User: The target is a CENP-V/GFA domain-containing protein from Gammaproteobacteria.

Target sequence: MADVKYPISGSCQCGGVSYQLLAAPKAVVACHCRECQKLSTSAFSITAFVEEENIRFNGPLASWSRVADSGNVNDAAFCPTCGNRIYHYSKAQPGIIKLKPSNLDDTRIINPTRHVWVS

Starting minibinder sequence: QFSNLIRFLKRIAELAGNAESAGKEIEEIYDTISKHFPDKKEQARIDRQFEKAERAYEHDPDGLIDAMLDILAQNGMSQEDLEDIMSAIIEIQQ

The predicted pose of the binder on its target:
Amino acid sequence: MADVKYPISGSCQCGGVSYQLLAAPKAVVACHCRECQKLSTSAFSITAFVEEENIRFNGPLASWSRVADSGNVNDAAFCPTCGNRIYHYSKAQPGIIKLKPSNLDDTRIINPTRHVWVS
Amino acid sequence: QFSNLIRFLKRIAELAGNAESAGKEIEEIYDTISKHFPDKKEQARIDRQFEKAERAYEHDPDGLIDAMLDILAQNGMSQEDLEDIMSAIIEIQQ
């Protein structure tokens, strides 16, 4: 296994937003549900669950809020210039950043530890 | 009322060594699931799935977590709510 040295950087497609991941994610999950397919425009989405203290963001981030079916409010952060989704955050679960990690410079750490069923 | 789900979540907390400290996270997961599936007949059907999964993975914390996520996704739980549940599970295992 090649050495993975933190911090590792990521950026949106245009480079206007960047971030540094300071430690390994707590979990990396692939989700195959229809909403995840719409979000990712692929067969599944990947989410890295990172502690808020282990990631630092730079650049202008925009956000929009969506009320989930449970009634919980979820914020989605994205680059306002290119639209690249960067992370999701829920106040119901403070302290955990739901990073969309495909824009990490070193993609070897994007290895889902769990796969959620698709119907 | 999801009594099997509550026992299922307590099993996850027990296997992580956090049975005494995980009450808040269990309540958050329960609230998210019960609000997402408000119909009582649907709740009972989903709750029976948790009963079966607990028996299959009783001593396997990763199997329990995977089964829970699969049950919820198969029954149409949204991405945002699944992510919230996964976050709470991470806290239970701390």

Advisor: Every structure and every change in binding described here is a computed prediction, not a measurement.

User: Up, down or flat: how does binder Met86 to Trp affect binding?

Advisor: Down, by prediction. Met86, on helix 5, rests against the target's Val29, Phe49 and Arg114. With Trp, no reliable bound structure emerges, so a rigid double ring may be too bulky where a flexible chain fits. The starting design remains the current lead.

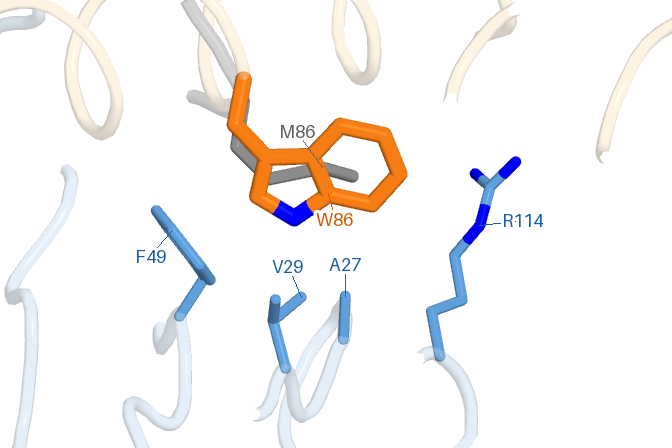
Binder Met86 to Trp near target Val29, Phe49 and Arg114, with the old side chain gray, the new one orange and target residues blue. Each close-up shows one of several predicted models, with close polar atoms joined by dashes; the text follows the consensus of the predictions, so the two can differ.

User: Tighter or looser after Ile65 to Val plus Ala73 to Met?

Advisor: Neither, really, in the prediction. On helix 4, Val65 keeps Ile's contact with target Arg114. Ala73 only grazes the target, whereas Met reaches its Cys33, Val116 and Val118. The added packing brings the pair no net benefit, and neither mutation is kept.

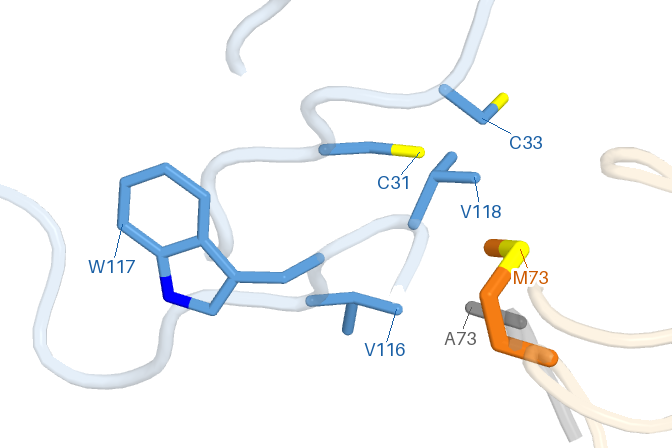
Binder Ala73 to Met near target Cys33, Val116 and Val118.

User: Predict the consequence of Asp70 to Leu for target engagement.

Advisor: Probably no change. Asp70, on helix 4, skims target His115, Val116 and Trp117, and Leu settles against Trp117. Elsewhere, binder His36 gains a hydrogen bond to target Asp69, while binder Ala88 loses its backbone bond to target Gln93. The current lead stays.

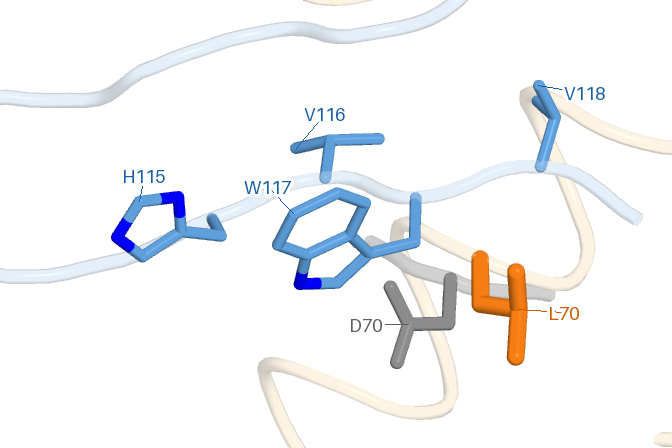
Binder Asp70 to Leu near target His115, Val116 and Trp117.

User: Would Asp70 to Asn be an upgrade, a downgrade or a wash?

Advisor: A predicted upgrade. Asn hydrogen-bonds to the backbone of target Trp117. The shifts at binder His36 and Ala88 match those seen with Leu, which points to this new bond as the cause. An amide can donate a hydrogen bond, as charged Asp cannot. This variant becomes the current lead.

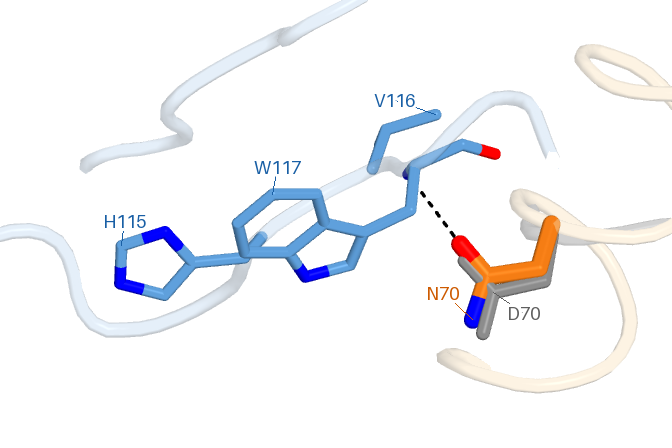
Binder Asp70 to Asn near target His115, Val116 and Trp117.

User: What's the binding outcome of Asn70 to Trp with Asp81 to Glu?

Advisor: A predicted reduction, with no dependable complex to inspect. Trp removes the amide that bonds to target Trp117, and Glu lengthens a helix 5 side chain that bonds to both the backbone and hydroxyl of target Ser70. Either could be responsible, and both are dropped.

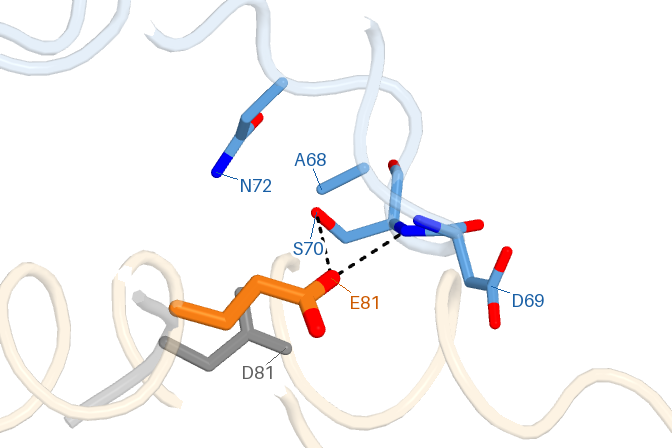
Binder Asp81 to Glu near target Asp69, Ser70 and Asn72.

User: How would Glu28 to Ala plus Leu69 to Gly change the interaction?

Advisor: It is expected to weaken, and the binder's placement becomes uncertain. Glu28, on helix 2, only brushes target Ala92 and Gln93 in the current lead, while Leu69, on helix 4, lies against target Val116. Gly removes that side chain and may loosen the helix, though the two mutations' effects cannot be separated. Neither is kept.

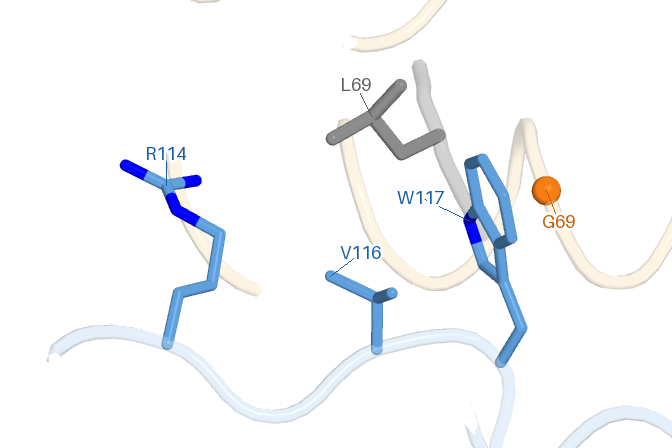
Binder Leu69 to Gly near target Arg114, Val116 and Trp117.

User: Does binding go up, go down or stay flat with Ile90 to Tyr?

Advisor: Down, as modelled. Ile90, on helix 5, nestles against target Lys26 and Phe49. The Tyr variant has no convincing bound arrangement, perhaps because a long ring with a polar tip fits poorly in place of a compact hydrocarbon. Ile stays.

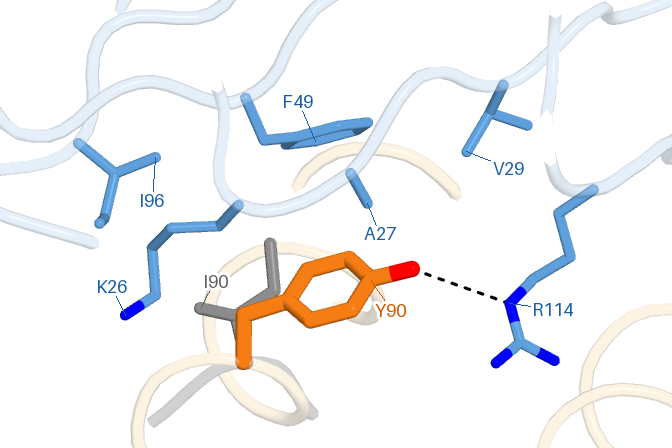
Binder Ile90 to Tyr near target Lys26, Ala27 and Phe49.

User: Suppose the mutation is Thr32 to Tyr. Tighter or looser?

Advisor: Looser, by prediction. Thr32, on helix 2, hydrogen-bonds to target Asn72. Tyr keeps that bond and also bonds to and leans on target Ser70. However, binder Lys35 loses its contact with Ser70, and binder His36 and Glu83 lose hydrogen bonds to target Asp69 and His88. Binder Asp81 also ends up near the like-charged Asp69. The ring seems to cost its surroundings more than it adds, so Thr stays.

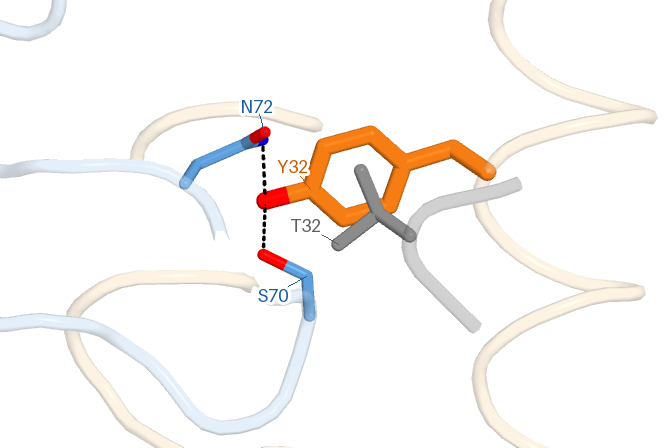
Binder Thr32 to Tyr near target Ser70 and Asn72.

User: What does Leu69 to Gln do to target engagement?

Advisor: Weaker engagement is predicted. Gln still lies against target Val116, so the contacts alone don't explain it. A polar amide is plausibly a poorer partner for valine's hydrocarbon than Leu is. The current lead keeps Leu.

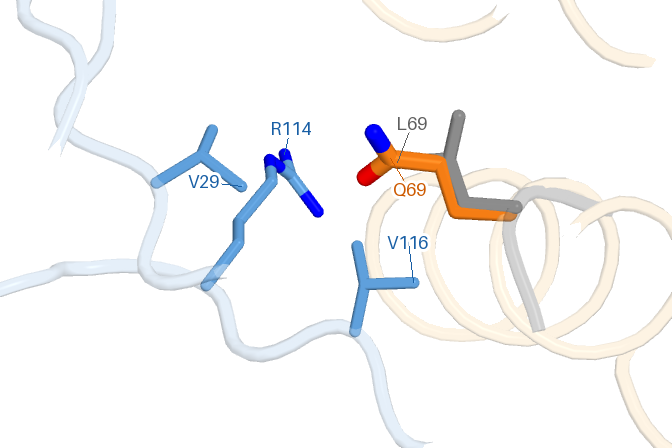
Binder Leu69 to Gln near target Val29, Arg114 and Val116.

User: Suppose the mutation is Glu28 to Phe. How does binding fare?

Advisor: It's an upgrade, as computed. Where Glu hardly reaches the target, Phe lays its ring against target Asn72, Ala92 and Gln93. Binder Ala88 regains its backbone bond to Gln93, while binder Asp84 loses its bond to Asn72 and its packing against Gln93. Covering this patch with a broad ring apparently outweighs those losses. Phe28 joins Asn70 in the current lead.

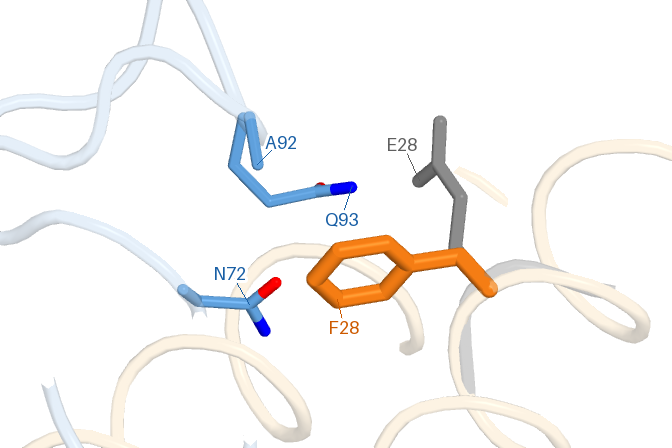
Binder Glu28 to Phe near target Asn72, Ala92 and Gln93.

User: What's the binding outcome of Ile65 to Trp with Met86 to Leu?

Advisor: No meaningful shift is predicted. Trp65 still meets target Arg114, and Leu86 keeps target Phe49 while trading Arg114 for Val29. Helix 5 gains contacts elsewhere, but binder Asp62 loses its backbone bond to Arg114, Asp66 its salt bridge there, and Phe28 its contact with target Asn72. Gains and losses may cancel, and the pair is not kept.

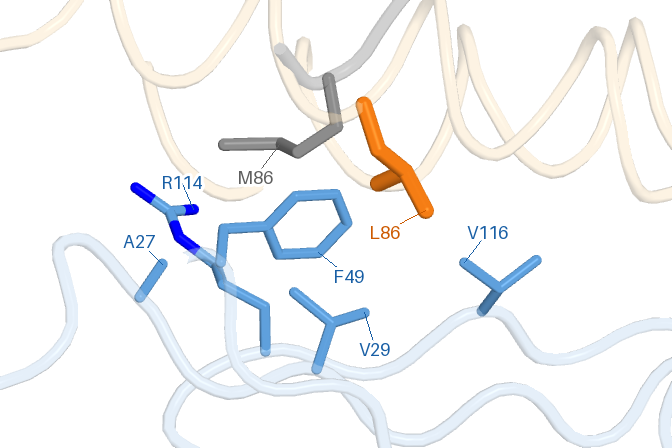
Binder Met86 to Leu near target Val29, Phe49 and Arg114.

User: How would Thr32 to Tyr change the interaction now that the binder has Phe28?

Advisor: It is predicted to weaken it greatly. The small residue that bonds to target Asn72 is replaced, and this time no credible complex forms. Binder positions 28 and 32 lie a helical turn apart, so two rings may crowd each other, worsening an already poor fit. Thr stays.

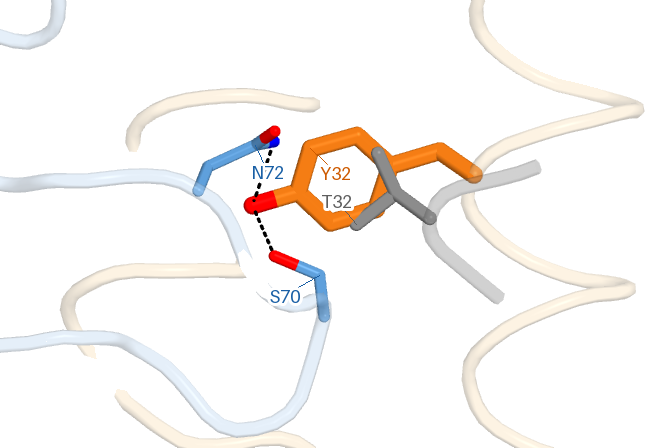
Binder Thr32 to Tyr beside target Ser70 and Asn72.

User: Up, down or flat for Ser87 to Arg?

Advisor: Down, in the prediction. Ser87, on helix 5, tucks against target Gln93 and Ile96, and Arg extends to Phe49 as well. Although nearby residues gain contacts, binder Phe28 and Thr32 both lose theirs with target Asn72, and binder Gln79 loses a hydrogen bond to target Ser45. The longer chain may shift how the binder sits, and it is not kept.

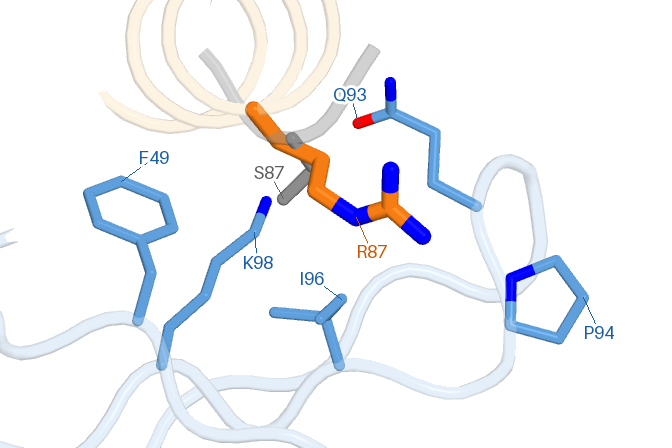
Binder Ser87 to Arg near target Phe49, Gln93 and Ile96.

User: Tighter or looser after Ile65 to Glu plus Ala88 to His?

Advisor: Much looser, as modelled, with no trustworthy bound structure. Glu replaces hydrophobic packing against target Arg114 with another acid beside binder Asp62 and Asp66. His adds bulk on helix 5, where the Ala88 backbone bonds to target Gln93. Either or both could do the damage, and the current lead stands.

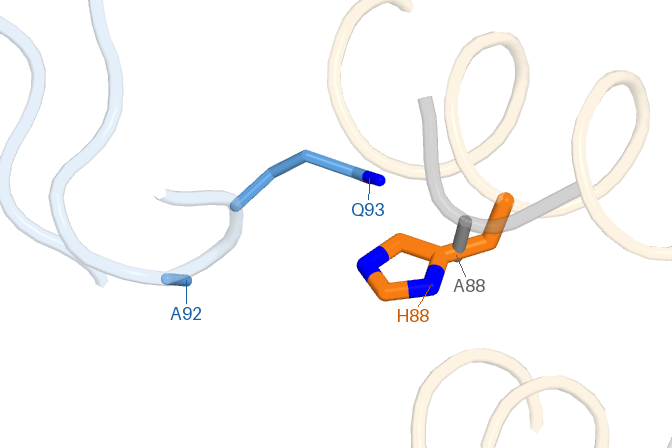
Binder Ala88 to His near target Ala92 and Gln93.

User: Predict the consequence of Asp66 to Gln for engagement.

Advisor: Probably no change. On helix 4, the salt bridge to target Arg114 gives way to a hydrogen bond and packing with it, plus a bond to the backbone of target His115. Binder Met86 loses touch with Arg114. It looks like an even trade, and Asp stays.

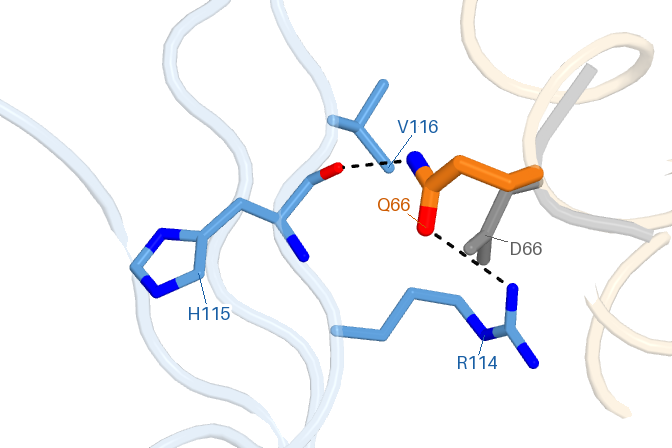
Binder Asp66 to Gln near target Arg114, His115 and Val116.

User: What would swapping Glu80 to Asp mean for binding?

Advisor: A modelled upgrade. This helix 5 residue keeps its salt bridge with target Arg66 and its packing against target Asn74. Binder Asn70 adds a bond to the backbone of target His115, while binder Gln79 loses its bond to target Ser45. The shorter acid may hold the same bridge with less flexibility to give up. Asp80 enters the current lead.

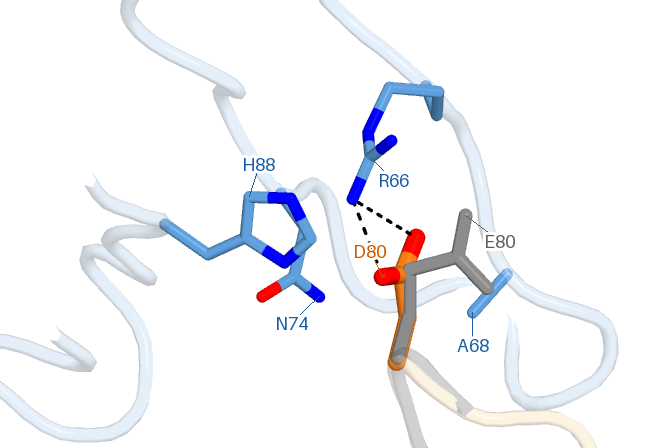
Binder Glu80 to Asp near target Arg66 and Asn74.

User: What's the binding outcome of Glu83 to Asp with Glu91 to Lys?

Advisor: A predicted improvement. Both are on helix 5. Asp83 still sits against target Phe49 and Lys98, but gives up hydrogen bonds to target Thr47 and His88 and a salt bridge with Lys100. Glu91 scarcely meets the target, whereas Lys bonds to its Gln93 and the backbone of Pro94. Among other shifts, binder Glu25 gains a bond to Gln93, and Thr32 loses its bond to target Asn72. Lys91 looks helpful, but neither mutation appears alone, so the credit belongs to the pair. Both are kept.

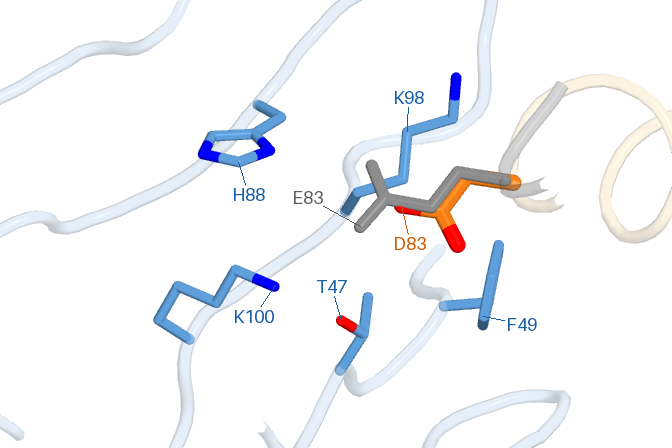
Binder Glu83 to Asp near target Thr47, Phe49, His88, Lys98 and Lys100.

User: Which design is best overall?

Advisor: The one carrying Glu28 to Phe, Asp70 to Asn, Glu80 to Asp, Glu83 to Asp and Glu91 to Lys. It is predicted to bind far better than the start, with a confidently modelled interface.

Final sequence: QFSNLIRFLKRIAELAGNAESAGKEIEFIYDTISKHFPDKKEQARIDRQFEKAERAYEHDPDGLIDAMLNILAQNGMSQDDLDDIMSAIIKIQQ

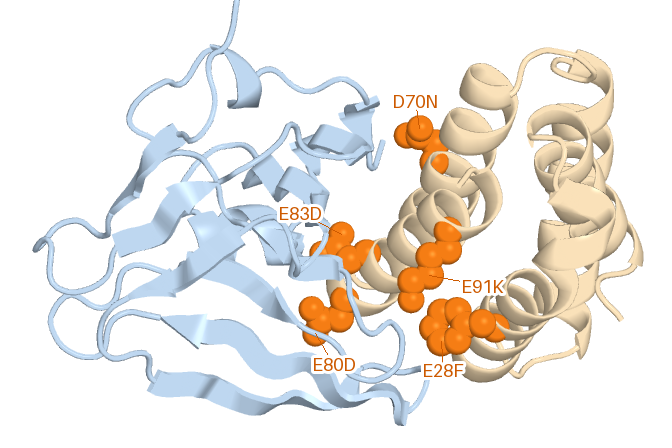
The final complex, with the target pale blue, the binder pale orange and side chains that differ from the start as orange spheres.

User: What does this target want from a binder?

Advisor: The predictions favor an interface carried mainly by helix 5. Short acids at binder positions 80, 81 and 84 meet target Arg66, Ser70 and Lys98, respectively. Medium-sized hydrophobic residues at 86 and 90 cover target Phe49, and binder Asp83 and Lys91 are favored together.

On helix 4, they favor Leu69 against target Val116 and an amide at 70 for the backbone of target His115 and Trp117. Around target Arg114, the binder offers an acid at 62, a hydrophobic residue at 65 and either Asp or Gln at 66. On helix 2, an aromatic ring at 28 suits target Ala92 and Gln93.

They argue against large rings at binder positions 32, 86 and 90, Arg at 87 and a polar residue at 69. An added contact is best judged alongside whatever the rest of the interface loses to make room for it.